The target is a bacterial transcriptional regulator of the PadR-like family, possibly a single domain of it.

Target sequence: MAHSIADPPTQPLTESTFCILAALSEPRHGYAVMQWVAEATAGRVKLGPGTLYGALTGLQDKGLIVPAGEREEGAERRKVYALTERGRSALTAEVARLDGLHALGLRALETLGGGR

The binder is a 126-residue nanobody, starting from: EVQLVESGGGLVQAGDSLRLSCTASGRTFGAHLRAWFRQAPGKEREFVSVIDLKDGFTDYADSVRGRFSISADSAKNTVYLQMNSLKPEDTAVYYCAVGRETNDDEDIFSEENAHWGQGTQVTVSS

Here is the predicted structure of the unmutated complex.
Amino acid sequence: MAHSIADPPTQPLTESTFCILAALSEPRHGYAVMQWVAEATAGRVKLGPGTLYGALTGLQDKGLIVPAGEREEGAERRKVYALTERGRSALTAEVARLDGLHALGLRALETLGGGR
Amino acid sequence: EVQLVESGGGLVQAGDSLRLSCTASGRTFGAHLRAWFRQAPGKEREFVSVIDLKDGFTDYADSVRGRFSISADSAKNTVYLQMNSLKPEDTAVYYCAVGRETNDDEDIFSEENAHWGQGTQVTVSS
Repeated sequence: MAHSIADPPTQPLTESTFCILAALSEPRHGYAVMQWVAEATAGRVKLGPGTLYGALTGLQDKGLIVPAGEREEGAERRKVYALTERGRSALTAEVARLDGLHALGLRALETLGGGR
Repeated sequence: EVQLVESGGGLVQAGDSLRLSCTASGRTFGAHLRAWFRQAPGKEREFVSVIDLKDGFTDYADSVRGRFSISADSAKNTVYLQMNSLKPEDTAVYYCAVGRETNDDEDIFSEENAHWGQGTQVTVSS
């Protein structure tokens, strides 16, 4: 039995990490990720700059994201991030895990009388 | 313990430039992120810019992009914020911060994880 080249993580993603990976389904610079997550979750998930840039560093170190390009405007250099194959696999695996938990939860609610 | 001293603030007219400095003393123990935040009267502290000392990459809040530039001089333990085309809306106390490298999902610029300077006032008149 062989694992794929891009083995999924062995532990659940945190909510912040999940949202960041989801935001990077299209290449984005870091500040845009923060804005995207706030809008996509109707403000429920709040990423401050410290959480965001800390997580981006960690995800790049784990090989889940990479720079997808740079822009230079004046004296600035700006990273645009994208998912790697490993990052796509991690997001895919987490979606599958959550789908299973959702189904389990629905069944439990049925038992508690949600269908009566 | 890290101590941070900001300088370079002042009173200027709209359209002027200023350069802020933030000099660190003490040990940062591998902390590689430096940031500027600002706080206007009656408002929450807001992000302005960040630099990653490992590779020189930067990021900016949309409100300052194209006008502000962050840089560093590692030999002097100093981070700079060049502020061009200043607007009255840029009036605030500007703070620098050193973000401690942390585990995933921790706020590296929180009171617990970061060191902050005392701030320097920038006032832009119209």

The site spans helical target residues, including Tyr31 and the stretch from Pro49 to Asp61, and strand residues around Arg77. Numbering runs sequentially along each chain, without an antibody scheme. All structures and binding effects described here are computed, not measured.

## Position 109

Problem: What does p.Phe109Trp, in the binder's CDR3, do?

Solution: It is predicted to be deleterious. Phe109 rests against target Gly50, whereas the mutant cannot be placed reliably. Glycine leaves the helix backbone exposed, and the larger indole may fit that surface poorly.

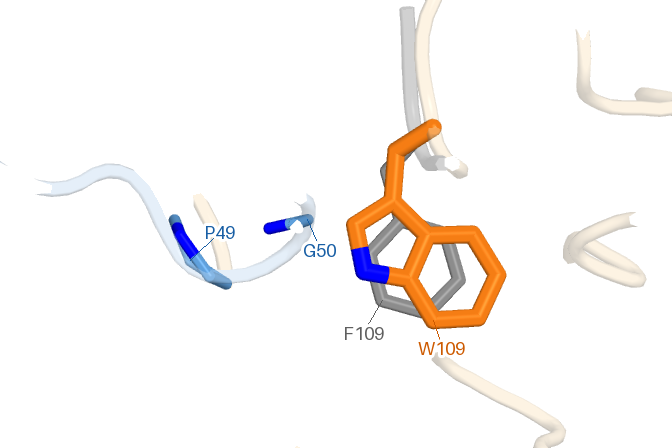
The p.Phe109Trp change near target Pro49 and Gly50, with the old side chain gray, the new one orange and target residues blue. Each close-up shows one of several predicted models, with close polar atoms joined by dashes; only those that persist from model to model count as bonds in the text.

## Positions 32 and 108

Problem: How does p.His32Arg in CDR1 fare together with p.Ile108Val in CDR3?

Solution: The pair is computed to be favorable and is carried forward. Arg32 keeps histidine's contact with target Thr57 and adds a salt bridge to Asp61. Val108 still touches target Gly50 and Gly54, and gains a backbone hydrogen bond to Gly50, perhaps because a smaller side chain lets the loop approach. Either change could be responsible.

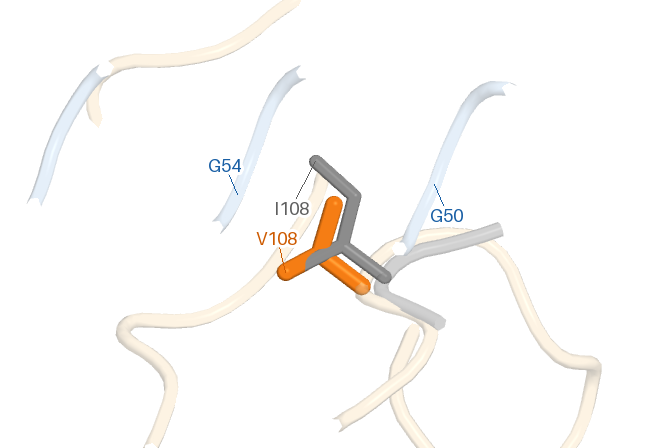
The p.Ile108Val change beside target Gly50 and Gly54.

## Position 109

Problem: Can leucine stand in for the CDR3 ring, as p.Phe109Leu?

Solution: This mutant is a far poorer predicted binder. Where phenylalanine covers target Gly50, leucine yields no dependable binding arrangement. Greasiness alone seems insufficient; a flat ring of the right size may matter.

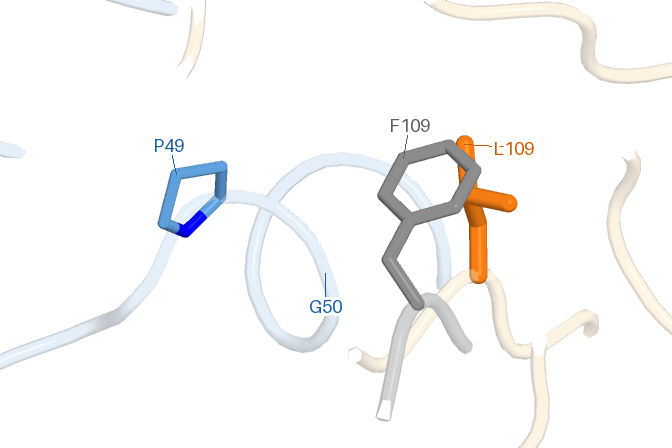
The p.Phe109Leu mutant laid onto the earlier pose, near target Pro49 and Gly50.

## Position 108

Problem: What follows from placing a charge in CDR3 with p.Val108Glu?

Solution: The calculation disfavors it. Valine's backbone hydrogen bond and its contacts with target Gly50 and Gly54 vanish, and glutamate finds no lasting partner. This glycine patch probably offers little to repay stripping water from a carboxylate.

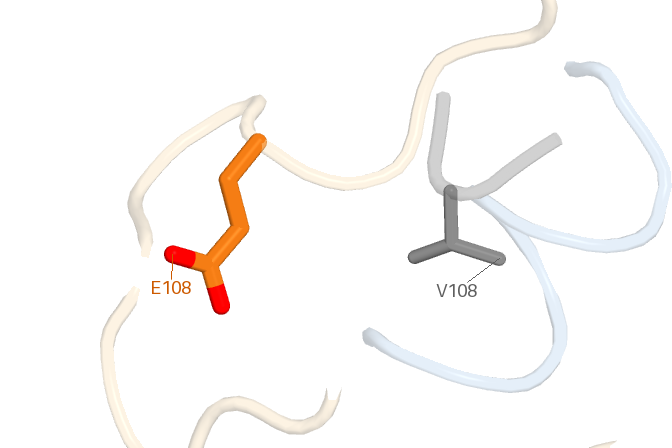
The p.Val108Glu change, with the old binder laid onto the new pose and no target residue close enough to draw.

## Positions 57 and 102

Problem: What about p.Phe57Gln in CDR2 with p.Thr102Gly in CDR3?

Solution: They are predicted to be beneficial and join the best design so far. Gln57 retains phenylalanine's contact with target Lys79 and also reaches Pro67. Thr102 had no stable partner, but the Gly102 backbone hydrogen-bonds to target Thr57, possibly through added flexibility. Their contributions cannot be separated.

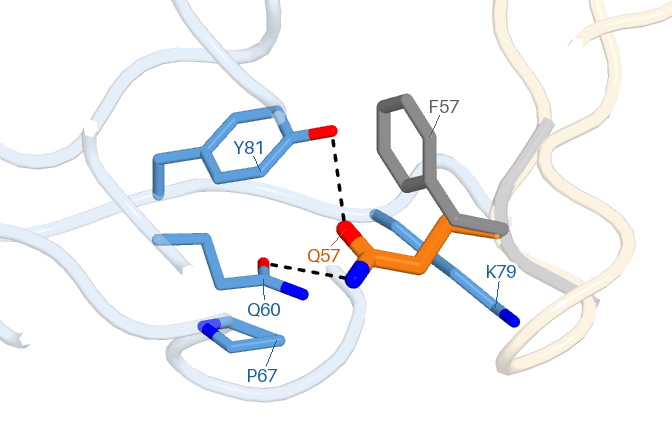
The p.Phe57Gln change among target Gln60, Pro67, Lys79 and Tyr81.

## Positions 33 and 52

Problem: How do p.Leu33Phe in CDR1 and p.Asp52Leu in CDR2 affect the design?

Solution: Together they are predicted to be very harmful. Leu33 lies against target Tyr53 and Thr57, and Asp52 grazes Thr57; the mutant has no trustworthy placement. Crowding against the helix is plausible, though neither change is tested alone.

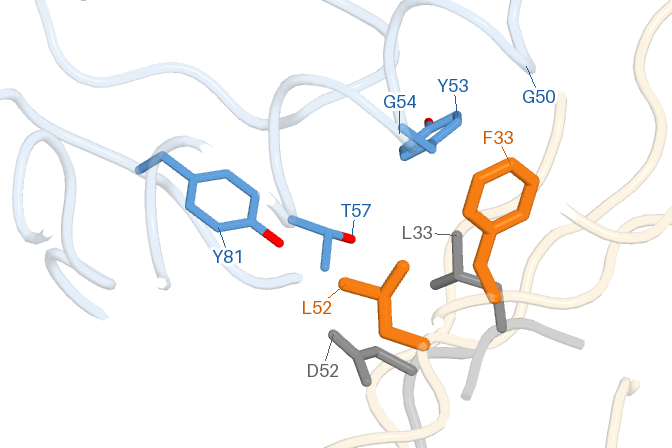
The p.Leu33Phe and p.Asp52Leu changes near target Tyr53, Gly54 and Thr57.

## Position 34

Problem: What happens when p.Arg34Ala shortens a CDR1 side chain?

Solution: The mutant is a better predicted binder and becomes the best design so far. Neither residue touches the target consistently, so contacts do not explain the gain. An effect on the nanobody's own conformation is possible.

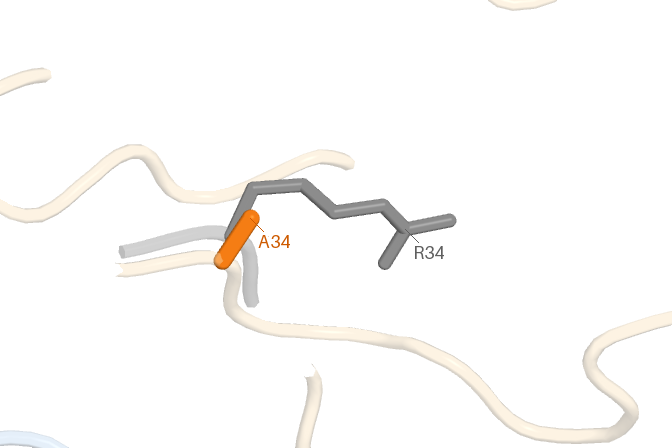
The p.Arg34Ala change, with no target residue close enough to draw.

## Positions 50 and 105

Problem: What comes of p.Val50Ile in CDR2 plus p.Asp105Trp in CDR3?

Solution: The combination is computed to be strongly unfavorable. Val50 sits against target Tyr53 and Asp105 hydrogen-bonds to Thr14, but the mutant's position is uncertain. Added bulk at either place, or loss of the carboxylate, could be the cause.

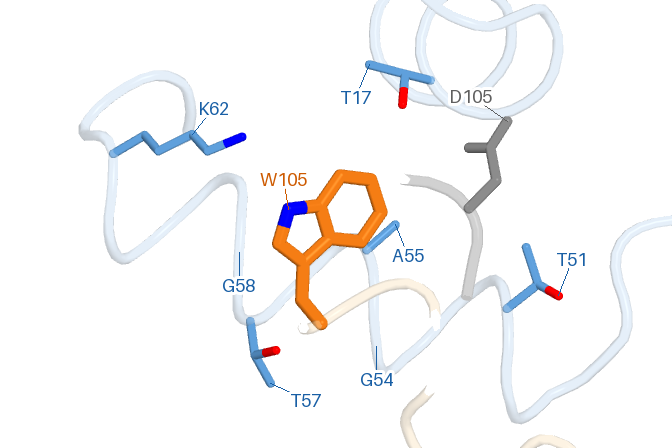
The p.Asp105Trp change laid onto the earlier pose, near target Thr17, Thr51, Gly54 and Lys62.

## Positions 58 and 106

Problem: Do p.Thr58Ile in CDR2 and p.Glu106Asp in CDR3 make a difference?

Solution: They are predicted to be about neutral and are not kept. Ile58 trades threonine's hydrogen bond to the target Arg77 backbone for contacts with Glu76 and Arg77 and a backbone bond to Lys79. Either acid at 106 only brushes target Gly50 and Thr51. Binder Gly102 loses its hydrogen bond, so gains and losses may cancel.

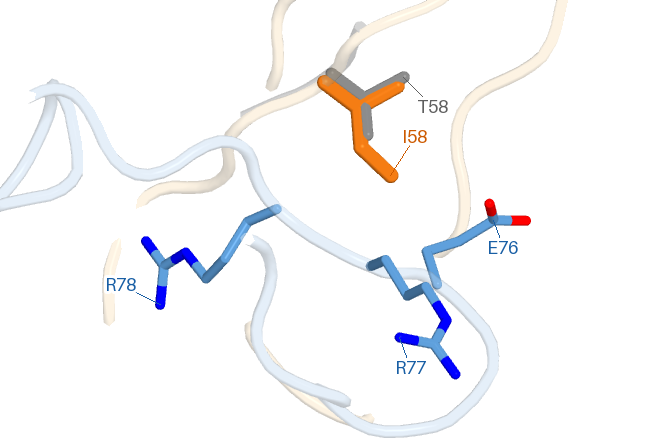
The p.Thr58Ile change beside target Glu76, Arg77 and Arg78.

## Position 32

Problem: How does an uncharged chain perform in CDR1, with p.Arg32Met?

Solution: It is disfavored by the calculation. Methionine still touches target Thr57 but cannot make the Asp61 salt bridge, and binder Leu33 and Gly102 lose their contacts with Thr57. This suggests that arginine's charge helps seat the loops.

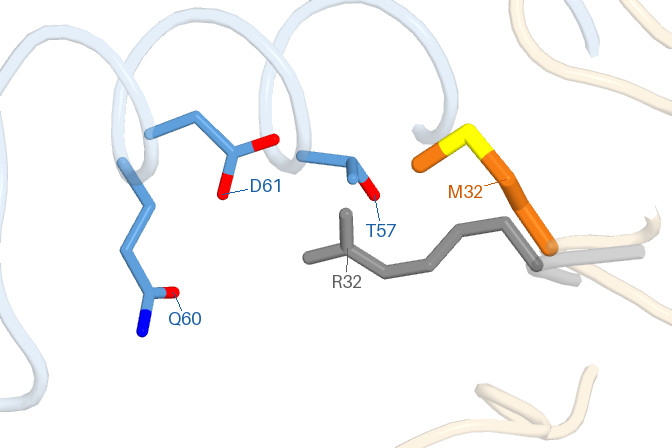
The p.Arg32Met change near target Thr57, Gln60 and Asp61.

## Position 101

Problem: What is the effect of p.Glu101Ser in CDR3?

Solution: It is predicted to be harmless, without a clear gain, and is not kept. Glu101 lies near the like-charged target Asp61, whereas serine hydrogen-bonds to both Asp61 and Thr57. The contacts look better, yet the outcome does not follow them.

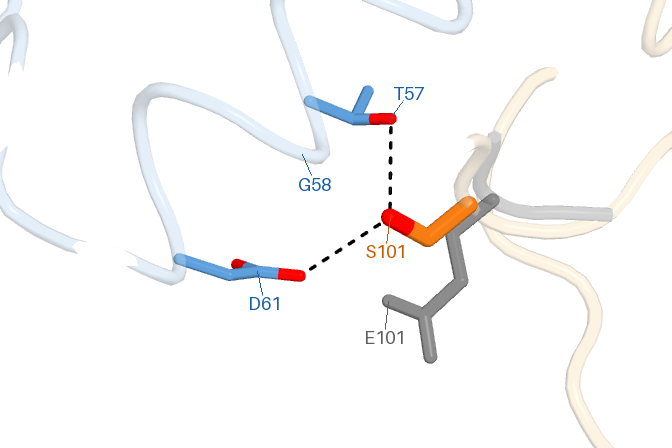
The p.Glu101Ser change near target Thr57, Gly58 and Asp61.

## Positions 101 and 109

Problem: How do two CDR3 changes, p.Glu101His and p.Phe109Arg, fare together?

Solution: They are predicted to be severely deleterious. They remove the acid near target Asp61 and the ring on Gly50, and no convincing complex emerges. The other replacements of Phe109 make arginine the likelier cause, but histidine is not cleared.

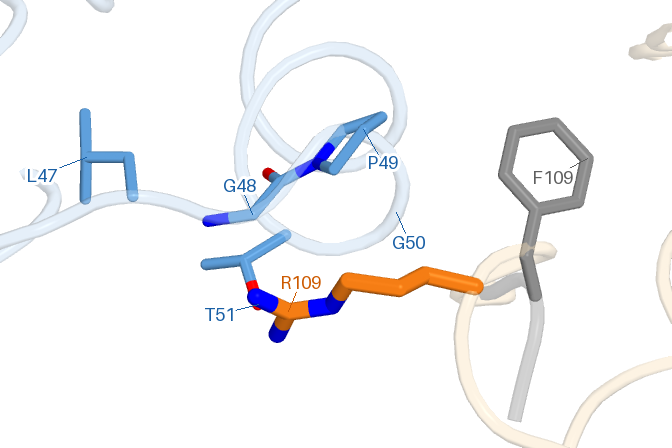
The p.Phe109Arg change laid onto the earlier pose, beside target Leu47 through Thr51.

## Positions 32 and 101

Problem: What if p.Arg32His restores the original CDR1 residue alongside p.Glu101Leu in CDR3?

Solution: The calculation strongly disfavors this mutant. Leu101 removes a like-charge pairing and touches target Gly54 and Thr57, but His32 makes no lasting contact. Binder Arg32 and Lys54 had both bridged to target Asp61, and both bridges disappear. That loss may outweigh new contacts elsewhere, though leucine could share the blame.

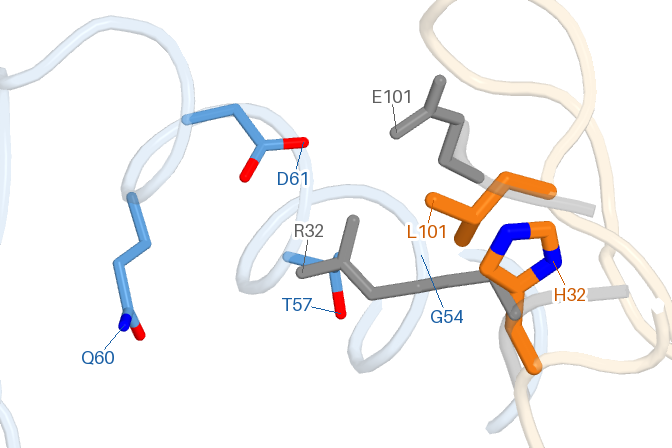
The p.Glu101Leu and p.Arg32His changes near target Gly54, Thr57, Gln60 and Asp61.

## Positions 57 and 102

Problem: What results from p.Gln57Phe in CDR2 with p.Gly102Val in CDR3?

Solution: The pair is predicted to be roughly neutral and is not adopted. Phe57 keeps the target Lys79 contact but lacks the hydrogen bond that glutamine makes to Tyr81 in the best design so far. Val102 gives up the bond to target Thr57 and merely skims Gly54. Neither bond appears essential, although a new salt bridge from binder Asp104 to target Lys62 may compensate.

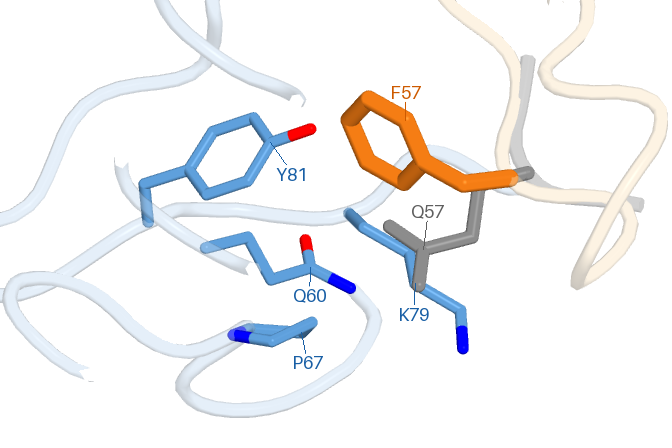
The p.Gln57Phe change among target Gln60, Pro67, Lys79 and Tyr81.

## Position 32

Problem: How does an aromatic residue do in CDR1, with p.Arg32Tyr?

Solution: It is computed to be unfavorable. Like methionine, tyrosine touches target Thr57 but forfeits the Asp61 salt bridge, while binder Leu33 and Gly102 lose hold of Thr57. Positive charge again seems to be what is missing.

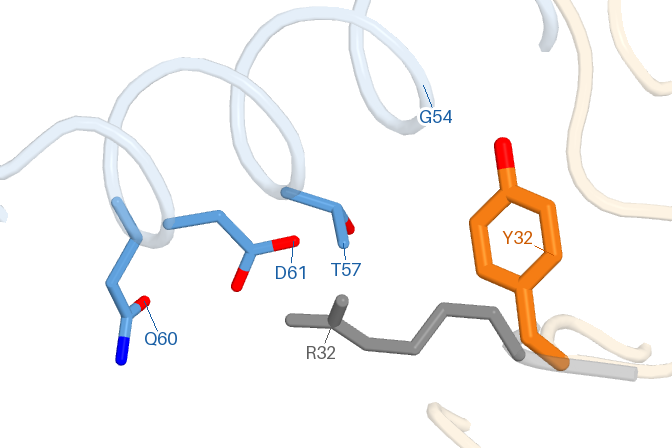
The p.Arg32Tyr change near target Gly54, Thr57, Gln60 and Asp61.

## What this target wants

The best design overall carries p.His32Arg, p.Arg34Ala, p.Phe57Gln, p.Thr102Gly and p.Ile108Val. It is a far better predicted binder than the start, with moderate confidence in its modelled interface.

Final sequence: EVQLVESGGGLVQAGDSLRLSCTASGRTFGARLAAWFRQAPGKEREFVSVIDLKDGQTDYADSVRGRFSISADSAKNTVYLQMNSLKPEDTAVYYCAVGREGNDDEDVFSEENAHWGQGTQVTVSS

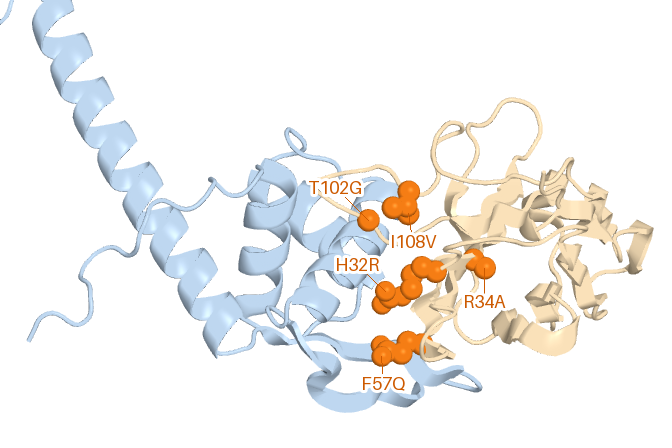
The final complex, with the target pale blue, the binder pale orange and side chains differing from the start as orange spheres.

The predictions favor arginine at binder position 32, opposite target Asp61, and a compact hydrophobic residue at 108 with phenylalanine at 109 over the target's glycine patch. They also prefer alanine to arginine at 34. Binder positions 57, 58, 101, 102 and 106 each tolerate at least one alternative.

Binder Phe47 lies against target Tyr31, Pro49 and Tyr53, while binder Asp59 and Asp62 supply hydrogen bonds and salt bridges to target Arg78. These help carry the modelled interface but are never varied.

The predictions argue against removing the charge at 32, putting an acid at 108 or replacing Phe109. Bulkier hydrophobic residues at binder positions 33, 50, 52 and 105 also call for caution, though that evidence comes only from paired changes.